# Fitting a nanobody to ribosomal protein uL18c

A methionine, its flexible hydrophobic side chain projecting from a helix, marked the binding site on the large ribosomal subunit protein uL18c from Bathycoccaceae. Around it lay alanines, valines and several charged residues. The binder was a 120-residue nanobody (VHH), numbered here sequentially rather than by an antibody scheme. All structures and binding outcomes were computed, not measured.

Target sequence: MTPKEAKRQQRHRKIRSKISGSSERPRISVYRSNQHVYVQVIDDENQKTIAALGTMSASVKAVIGSEEWKGKTVESAEQVGKMLGAVCVEKGITQAVFDRGGFLYHGRVKAIADGARAAGVAM

Starting nanobody: QVQLQESGGGLVQPGGSLRLSCAASGSISSILFTGWYRQAPGKQREQVATIYKGGKTNYADSVKGRFTISRDNAKNTVYLQMNSLKPEDTAVYYCNALTRVSDGGYDISWGQGTQVTVSS

The predicted pose of the binder on its target:
């Protein structure tokens, strides 16, 4: 594990000490690599992943395209957020707590949250 | 399982208006959202507007105040009203829909596109 990844995980442990998801208000948790974003909707009370989506998902590629560089963009992250939010609302989930995953809240990470809000998920 | 058909494209002068239609057939109740996208020659496809099953809408900054997305549930049709058209709006316009499929997964259906040309 690289020092950069170790520091990210330390920041994430601190975030997790303060936030948790429930079945009614699950946690939207983000992971961001240089090439992709990955998002989970987690019910921590029941230790259950309710939904997951990322720029590698076939449904996302059907919207953004399959080219490798498409996973790096703010626009693609916003699309992931919108799709994830629509899935949440369809499952009756209209509120969530956002977990930035130890990443800064800007760029692709912020775009995911913005997309989910646009779809109807309050955070 | 959802099929989409666009219509309403054409040639219009700057400042004019067009109304695009996206008619849906098949498993309509499985649609989570319908969106409009556009692609100009030599450019990447960009999102224009989205309407969600619950009625929420959102727009690209470049079209806010000029374009309106709406839905007629009786006709299973989503519209894009495009006002104050500019040459920069020239593109092929596509609609898509996010749908739930039988195995708990999700899929995207696309229409075939309709050309909009704004030219002086």
């Amino acid at each position: 594990m690289t020092p950069k990844e170790a520091k990210r995980q330390q920041r994430h442990r601190k975030i997790r000490s303060k936030i948790s998801g429930s079945s009614e208000r699950p946690r939207i948790s983000v992971y961001r690599s240089n090439q992709h974003v990955y998002v989970q909707v987690i019910d921590d009370e029941n230790q259950k992943t309710i939904a997951a989506l990322g720029t590698m998902s076939a449904s996302v590629k059907a919207v953004i395209g399959s080219e490798e560089w498409k996973g790096k963009t703010v626009e693609s992250a916003e699309q992931v957020g919108k799709m994830l939010g629509a899935v949440c609302v369809e499952k009756g989930i209209t509120q969530a707590v956002f977990d930035r995953g130890g990443f800064l809240y800007h760029g692709r990470v912020k775009a995911i949250a913005d997309g989910a809000r646009a779809a109807g998920v309050a955070m | 399982q959802v099929q989409l058909q666009e219509s309403g494209g054409g040639l219009v002068q700057p400042g004019g208006s067009l109304r695009l239609s996206c008619a849906a057939s098949g498993s309509i109740s499985s649609i989570l959202f319908t969106g409009w996208y556009r692609q100009a020659p030599g450019k990447q496809r960009e999102q224009v507007a989205t309407i969600y099953k619950g009625g929420k809408t959102n727009y690209a900054d470049s079209v806010k105040g000029r374009f309106t997305i709406s839905r007629d549930n009786a006709k299973n049709t989503v519209y894009l009203q495009m006002n104050s058209l500019k040459p920069e709006d020239t593109a092929v316009y596509y609609c898509n829909a996010l749908t739930r499929v039988s195995d708990g997964g999700y899929d995207i259906s696309w229409g075939q596109g309709t050309q909009v040309t704004v030219s002086s």

In the starting model, the nanobody's F33, L98 and I108 met that methionine, the target's M83. Its L32 and Y106 lay against target V87, R100 formed a salt bridge with target E90, and Y52 reached target A86, A118 and A119. Each variant was made from the best design so far, the incumbent, and compared with it. Swaps always refer to the nanobody.

## 1. I108V

I108V was a predicted gain for binding. In CDR3, isoleucine had packed against the target's A62, V63 and M83. Valine, one carbon smaller, kept A62 and V63 but touched S59 instead of M83. Nanobody Y52 and L98 also lost contact with target A118 and M83, respectively, so the benefit probably came from a more comfortable fit rather than a larger interface. This variant became the incumbent.

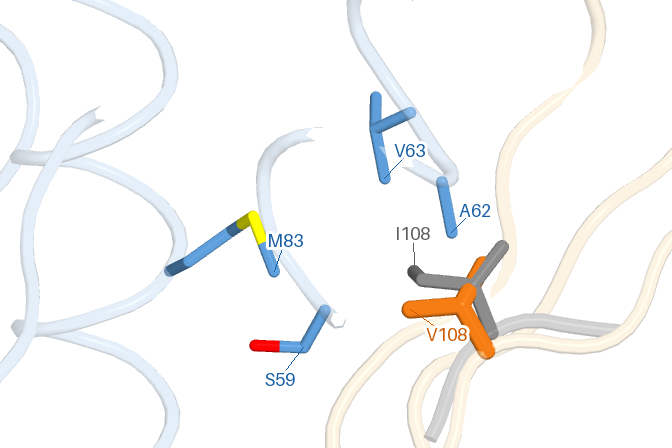
I108V with target S59, A62, V63 and M83, showing the old side chain in gray, the new one in orange and target residues in blue. Here and below, any dashes link polar atoms that lie close in one sampled model; the text follows the consensus of the predictions, so the two can differ.

## 2. G54N

G54N was predicted to leave binding essentially unchanged. The CDR2 glycine had only grazed the target's V89, whereas asparagine rested against it. A polar amide has little to offer a valine, which may explain why the closer contact brought no benefit. G54 was retained.

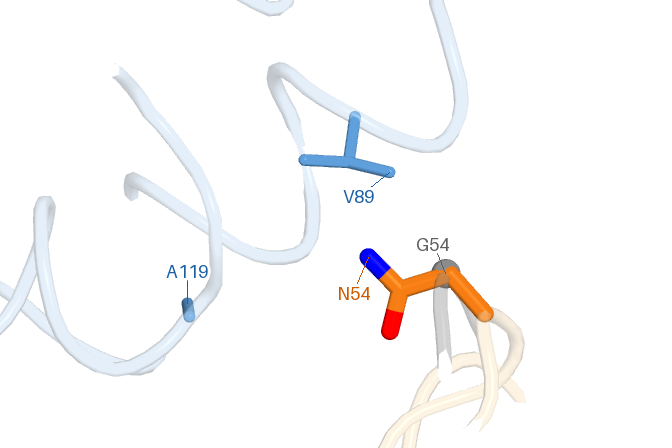
G54N with target V89 and A119.

## 3. L32F

The L32F variant was predicted to bind much less strongly than the incumbent. Leucine and phenylalanine at this CDR1 position both met the target's A86, V87 and E90, and the variant even added contacts with A118 and M83 elsewhere. The contacts therefore did not explain the loss, although a rigid ring may have fitted this stretch of helix poorly. L32 stayed.

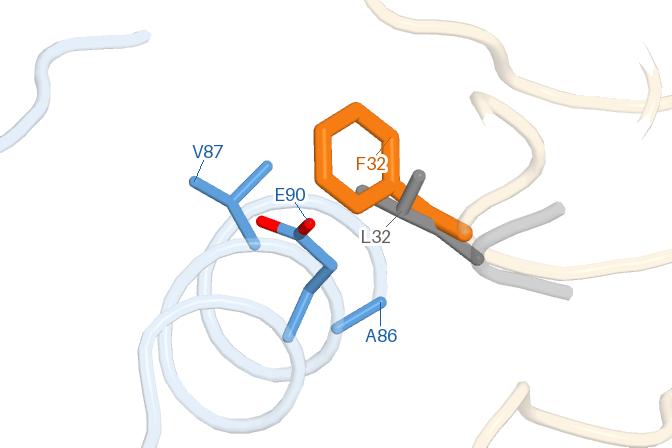
L32F with target A86, V87 and E90.

## 4. Y52W

Against the incumbent, Y52W ranked far lower for predicted binding. The CDR2 tyrosine had lain on the target's A86 and A119. With tryptophan, the complex could not be modelled reliably, so its contacts remained uncertain. The larger double ring may have been too bulky for the space beside these alanines. The swap was discarded.

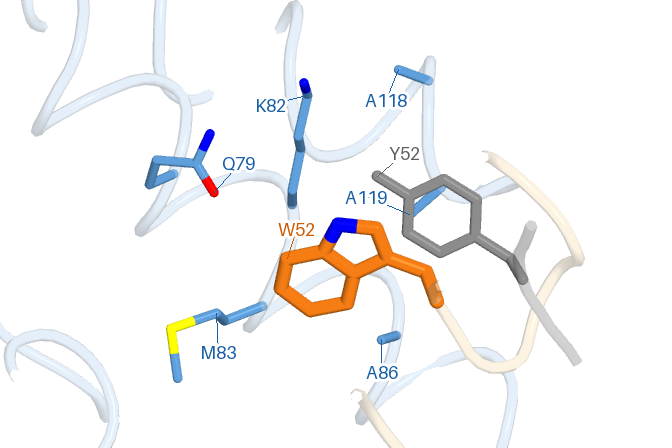
Y52W with target Q79, K82, M83, A86, A118 and A119.

## 5. V108T

For V108T, the predicted comparison came out far worse. Threonine resembles valine in shape but carries a hydroxyl in place of one methyl group. It still touched the target's A62 and V63 and formed a hydrogen bond to the backbone of S59, while nanobody Y37 gained one to target Q79. These bonds apparently failed to repay the cost of stripping water from a hydroxyl in nonpolar surroundings. V108 was kept.

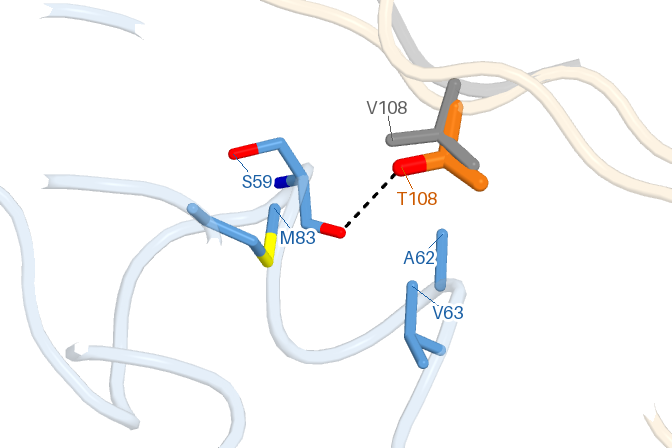
V108T with target S59, A62, V63 and M83.

## 6. L98F

What L98F produced was tighter predicted binding. In the incumbent, this CDR3 leucine made only glancing contact with the target's M83 and A86. Phenylalanine settled against M83 and V87, and nanobody Y52 regained target A118. The ring seemed to fill hydrophobic space that leucine had left open, and methionine is a favorable partner for aromatic side chains. The new incumbent carried I108V/L98F.

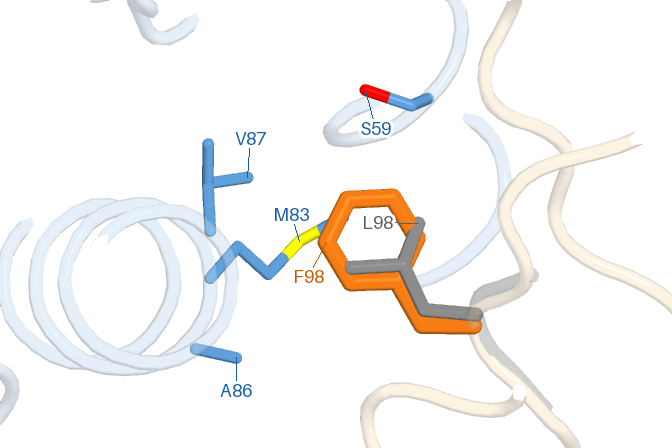
L98F with target S59, M83, A86 and V87.

## 7. Y52F

Y52F was binding-neutral in the prediction. Phenylalanine covered the same target residues that tyrosine now did, K82, A86, A118 and A119, suggesting that the hydroxyl contributed little. The framework's Y37 and Q44 picked up contacts with target V63, W69 and K70, and nanobody S30 left target E90, with no net effect. Y52 remained.

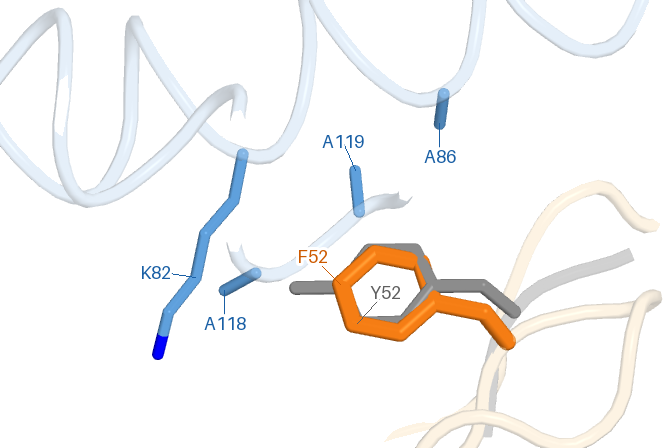
Y52F with target K82, A86, A118 and A119.

## 8. F98W

The calculations indicated that F98W would leave binding about the same. Tryptophan preserved the packing on the target's M83 and V87 and also reached S59, to which it formed a hydrogen bond. Meanwhile, nanobody Y52 lost target A118 and Y106 lost target V87, although S30 and N58 gained hydrogen bonds. The larger ring appeared to trade contacts with its neighbors, and F98 was retained.

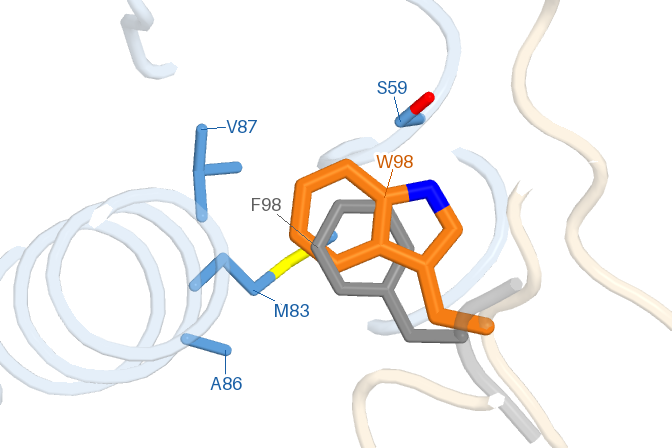
F98W with target S59, M83, A86 and V87.

## 9. S30T

The S30T variant was expected to bind about as strongly as the incumbent. Serine in CDR1 had touched the target's E90, but threonine found no lasting partner. The framework gained contacts with target V63 and W69, while nanobody Y52 lost target K82. The serine contact seemed to be worth little, and the incumbent stood.

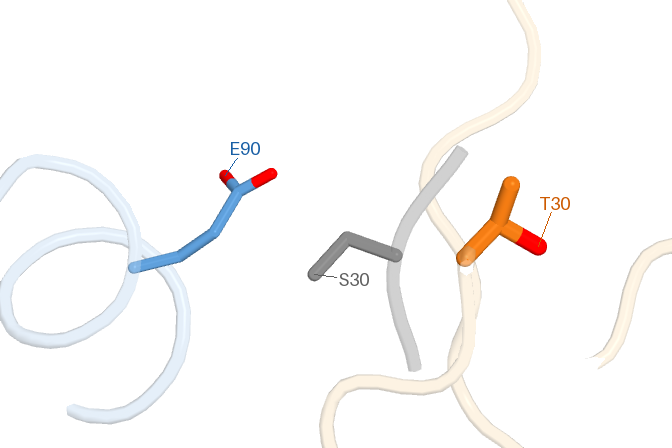
S30T with target E90.

## 10. Y106G

Set beside the incumbent, Y106G ranked much lower for predicted binding. The CDR3 tyrosine had covered the target's V87; glycine, with no side chain, merely brushed S59. The framework contacts seen with S30T appeared again but did not compensate. Uncovering the valine probably cost hydrophobic packing, and glycine may also have loosened the loop. Y106 was kept.

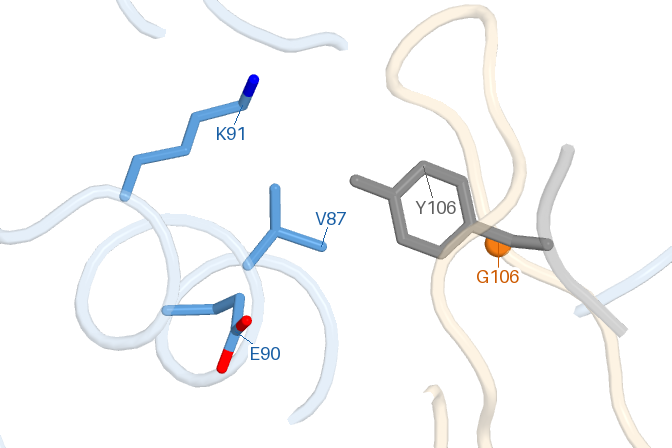
Y106G with target V87, E90 and K91.

## 11. S30G

S30G and the incumbent came out roughly equivalent in predicted binding. Like threonine, glycine gave up the contact with the target's E90, while the framework again drew near V63 and W69. Since neither enlarging nor removing the side chain mattered, position 30 appeared peripheral. Serine stayed.

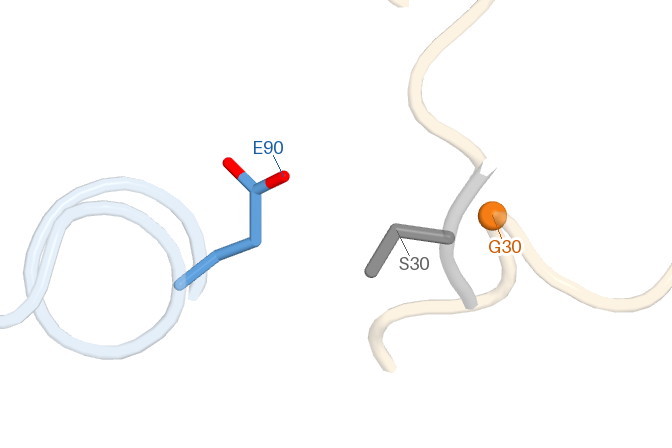
S30G with target E90.

## 12. R100S

R100S resulted in virtually unaltered predicted binding. The CDR3 arginine had both leaned on the target's E90 and formed a salt bridge with it, whereas serine held no consistent contact. Ion pairs at a protein surface compete with water and often contribute little, which may have been the case here. New framework contacts with target V63, W69 and K70 could also have offset a loss. R100 was retained.

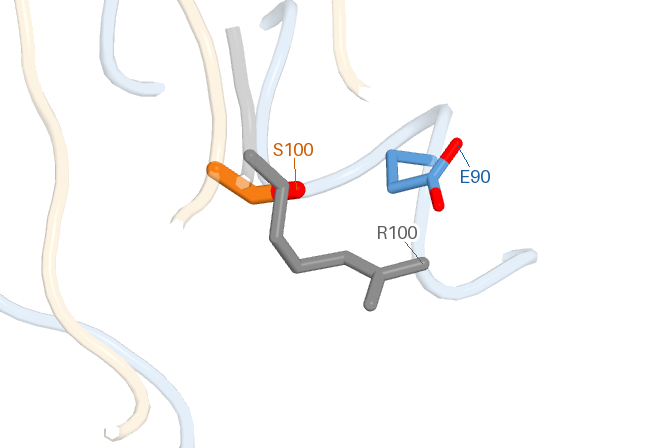
R100S with target E90.

## 13. F33L/T99Y

F33L/T99Y amounted to a gain in predicted binding. In CDR1, phenylalanine had met the target's M83 and A86, while leucine met only M83. Neither threonine nor tyrosine at CDR3 position 99 touched the target consistently. Elsewhere, nanobody F98 reached target S59, Y37 reached V63, and N58 formed a hydrogen bond to the backbone of A118, while packing on E90 diminished.

The smaller leucine may have let its neighbors settle, or the tyrosine may have shaped CDR3. Neither swap was tested alone, so neither could be given the credit. Both entered the incumbent.

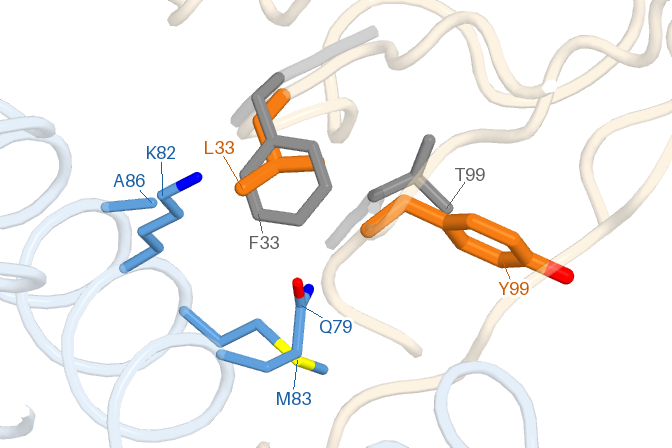
F33L/T99Y with target Q79, K82, M83 and A86.

## 14. F98E

F98E was predicted to weaken binding sharply. Phenylalanine had spanned the target's S59, M83 and V87. Glutamate kept M83, touched V63 and formed a hydrogen bond to Q79, but it abandoned S59 and V87, and nanobody L33 lost its contact with target M83. Replacing the ring with a charge among hydrophobic side chains probably cost far more than the new bonding returned. F98 stayed.

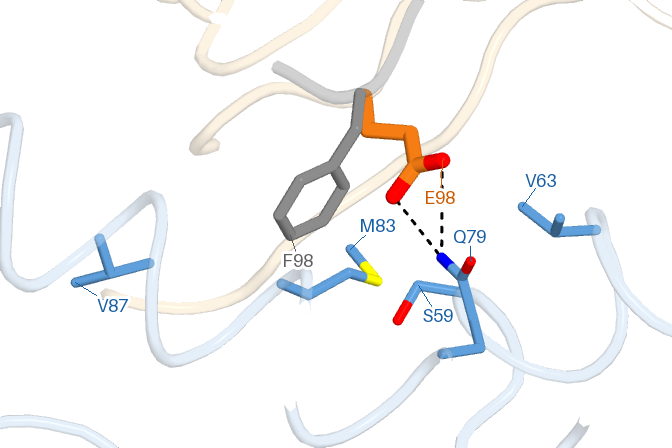
F98E with target S59, V63, Q79, M83 and V87.

## 15. N96M

The N96M variant was modelled to bind about as well as the incumbent. At the base of CDR3, asparagine had scarcely reached the target's V63, whereas methionine packed against it. The pairing was chemically suitable, but nanobody Y37 and V108 already contacted that valine, perhaps leaving little to gain. The swap was not carried forward.

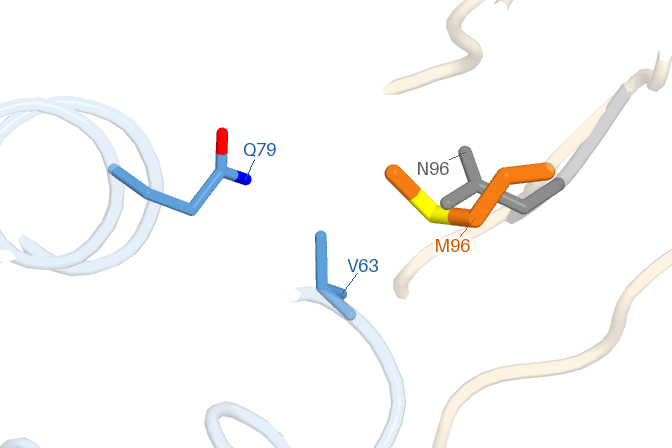
N96M with target V63 and Q79.

## 16. Y52T

Y52T ranked about level with the incumbent for predicted binding. Of tyrosine's target partners, K82, A86, A118 and A119, threonine kept only A119, and nanobody N58 lost its hydrogen bond to target A118. However, nanobody L33 and T50 now met target K82, with T50 forming a hydrogen bond, which may have compensated. Position 52 thus tolerated both smaller side chains tried, though not the larger tryptophan. Y52 was retained.

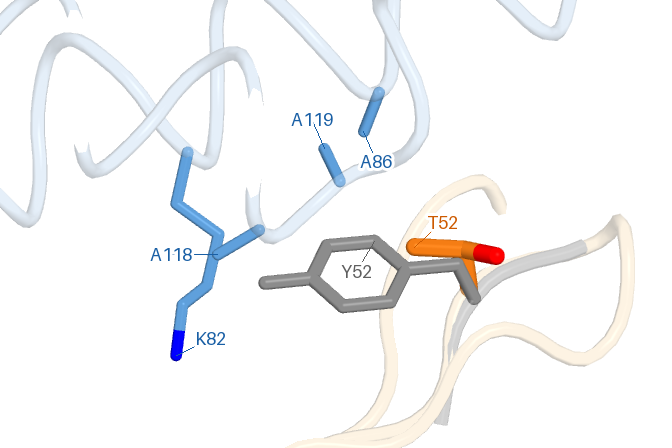
Y52T with target K82, A86, A118 and A119.

## The resulting design

The best design was F33L/L98F/T99Y/I108V. It was predicted to bind far better than the starting nanobody, and its interface was modelled with confidence.

Final nanobody: QVQLQESGGGLVQPGGSLRLSCAASGSISSILLTGWYRQAPGKQREQVATIYKGGKTNYADSVKGRFTISRDNAKNTVYLQMNSLKPEDTAVYYCNAFYRVSDGGYDVSWGQGTQVTVSS

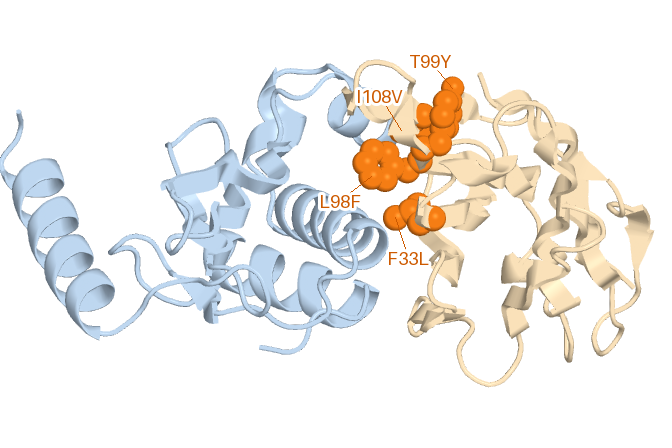
The final complex, with the target in pale blue, the nanobody in pale orange and side chains that differ from the start as orange spheres.

## What the target wanted from a binder

The predictions favored well-fitted nonpolar side chains over the target's helical surface around M83, V87, A62 and V63. On the nanobody, this meant an aromatic ring at 98, where phenylalanine sufficed, a small hydrophobic valine at 108, tyrosine at 106 to cover target V87, and leucine at 32. Leucine at 33 and tyrosine at 99 were favored as a pair. Hydrogen bonds from nanobody Q47, N58 and W110 to target K82 and the backbones of A118 and A62 accompanied this packing, but those positions were never varied.

Position 52 accepted tyrosine, phenylalanine or threonine. The swaps tried at 30, 54, 96 and 100 made little predicted difference, even when a salt bridge was removed. The changes to avoid were extra bulk at 32 or 52, loss of the side chain at 106, a hydroxyl at 108 and a negative charge at 98. In these models, a new hydrogen bond did not make up for placing a polar group in the hydrophobic center of the interface.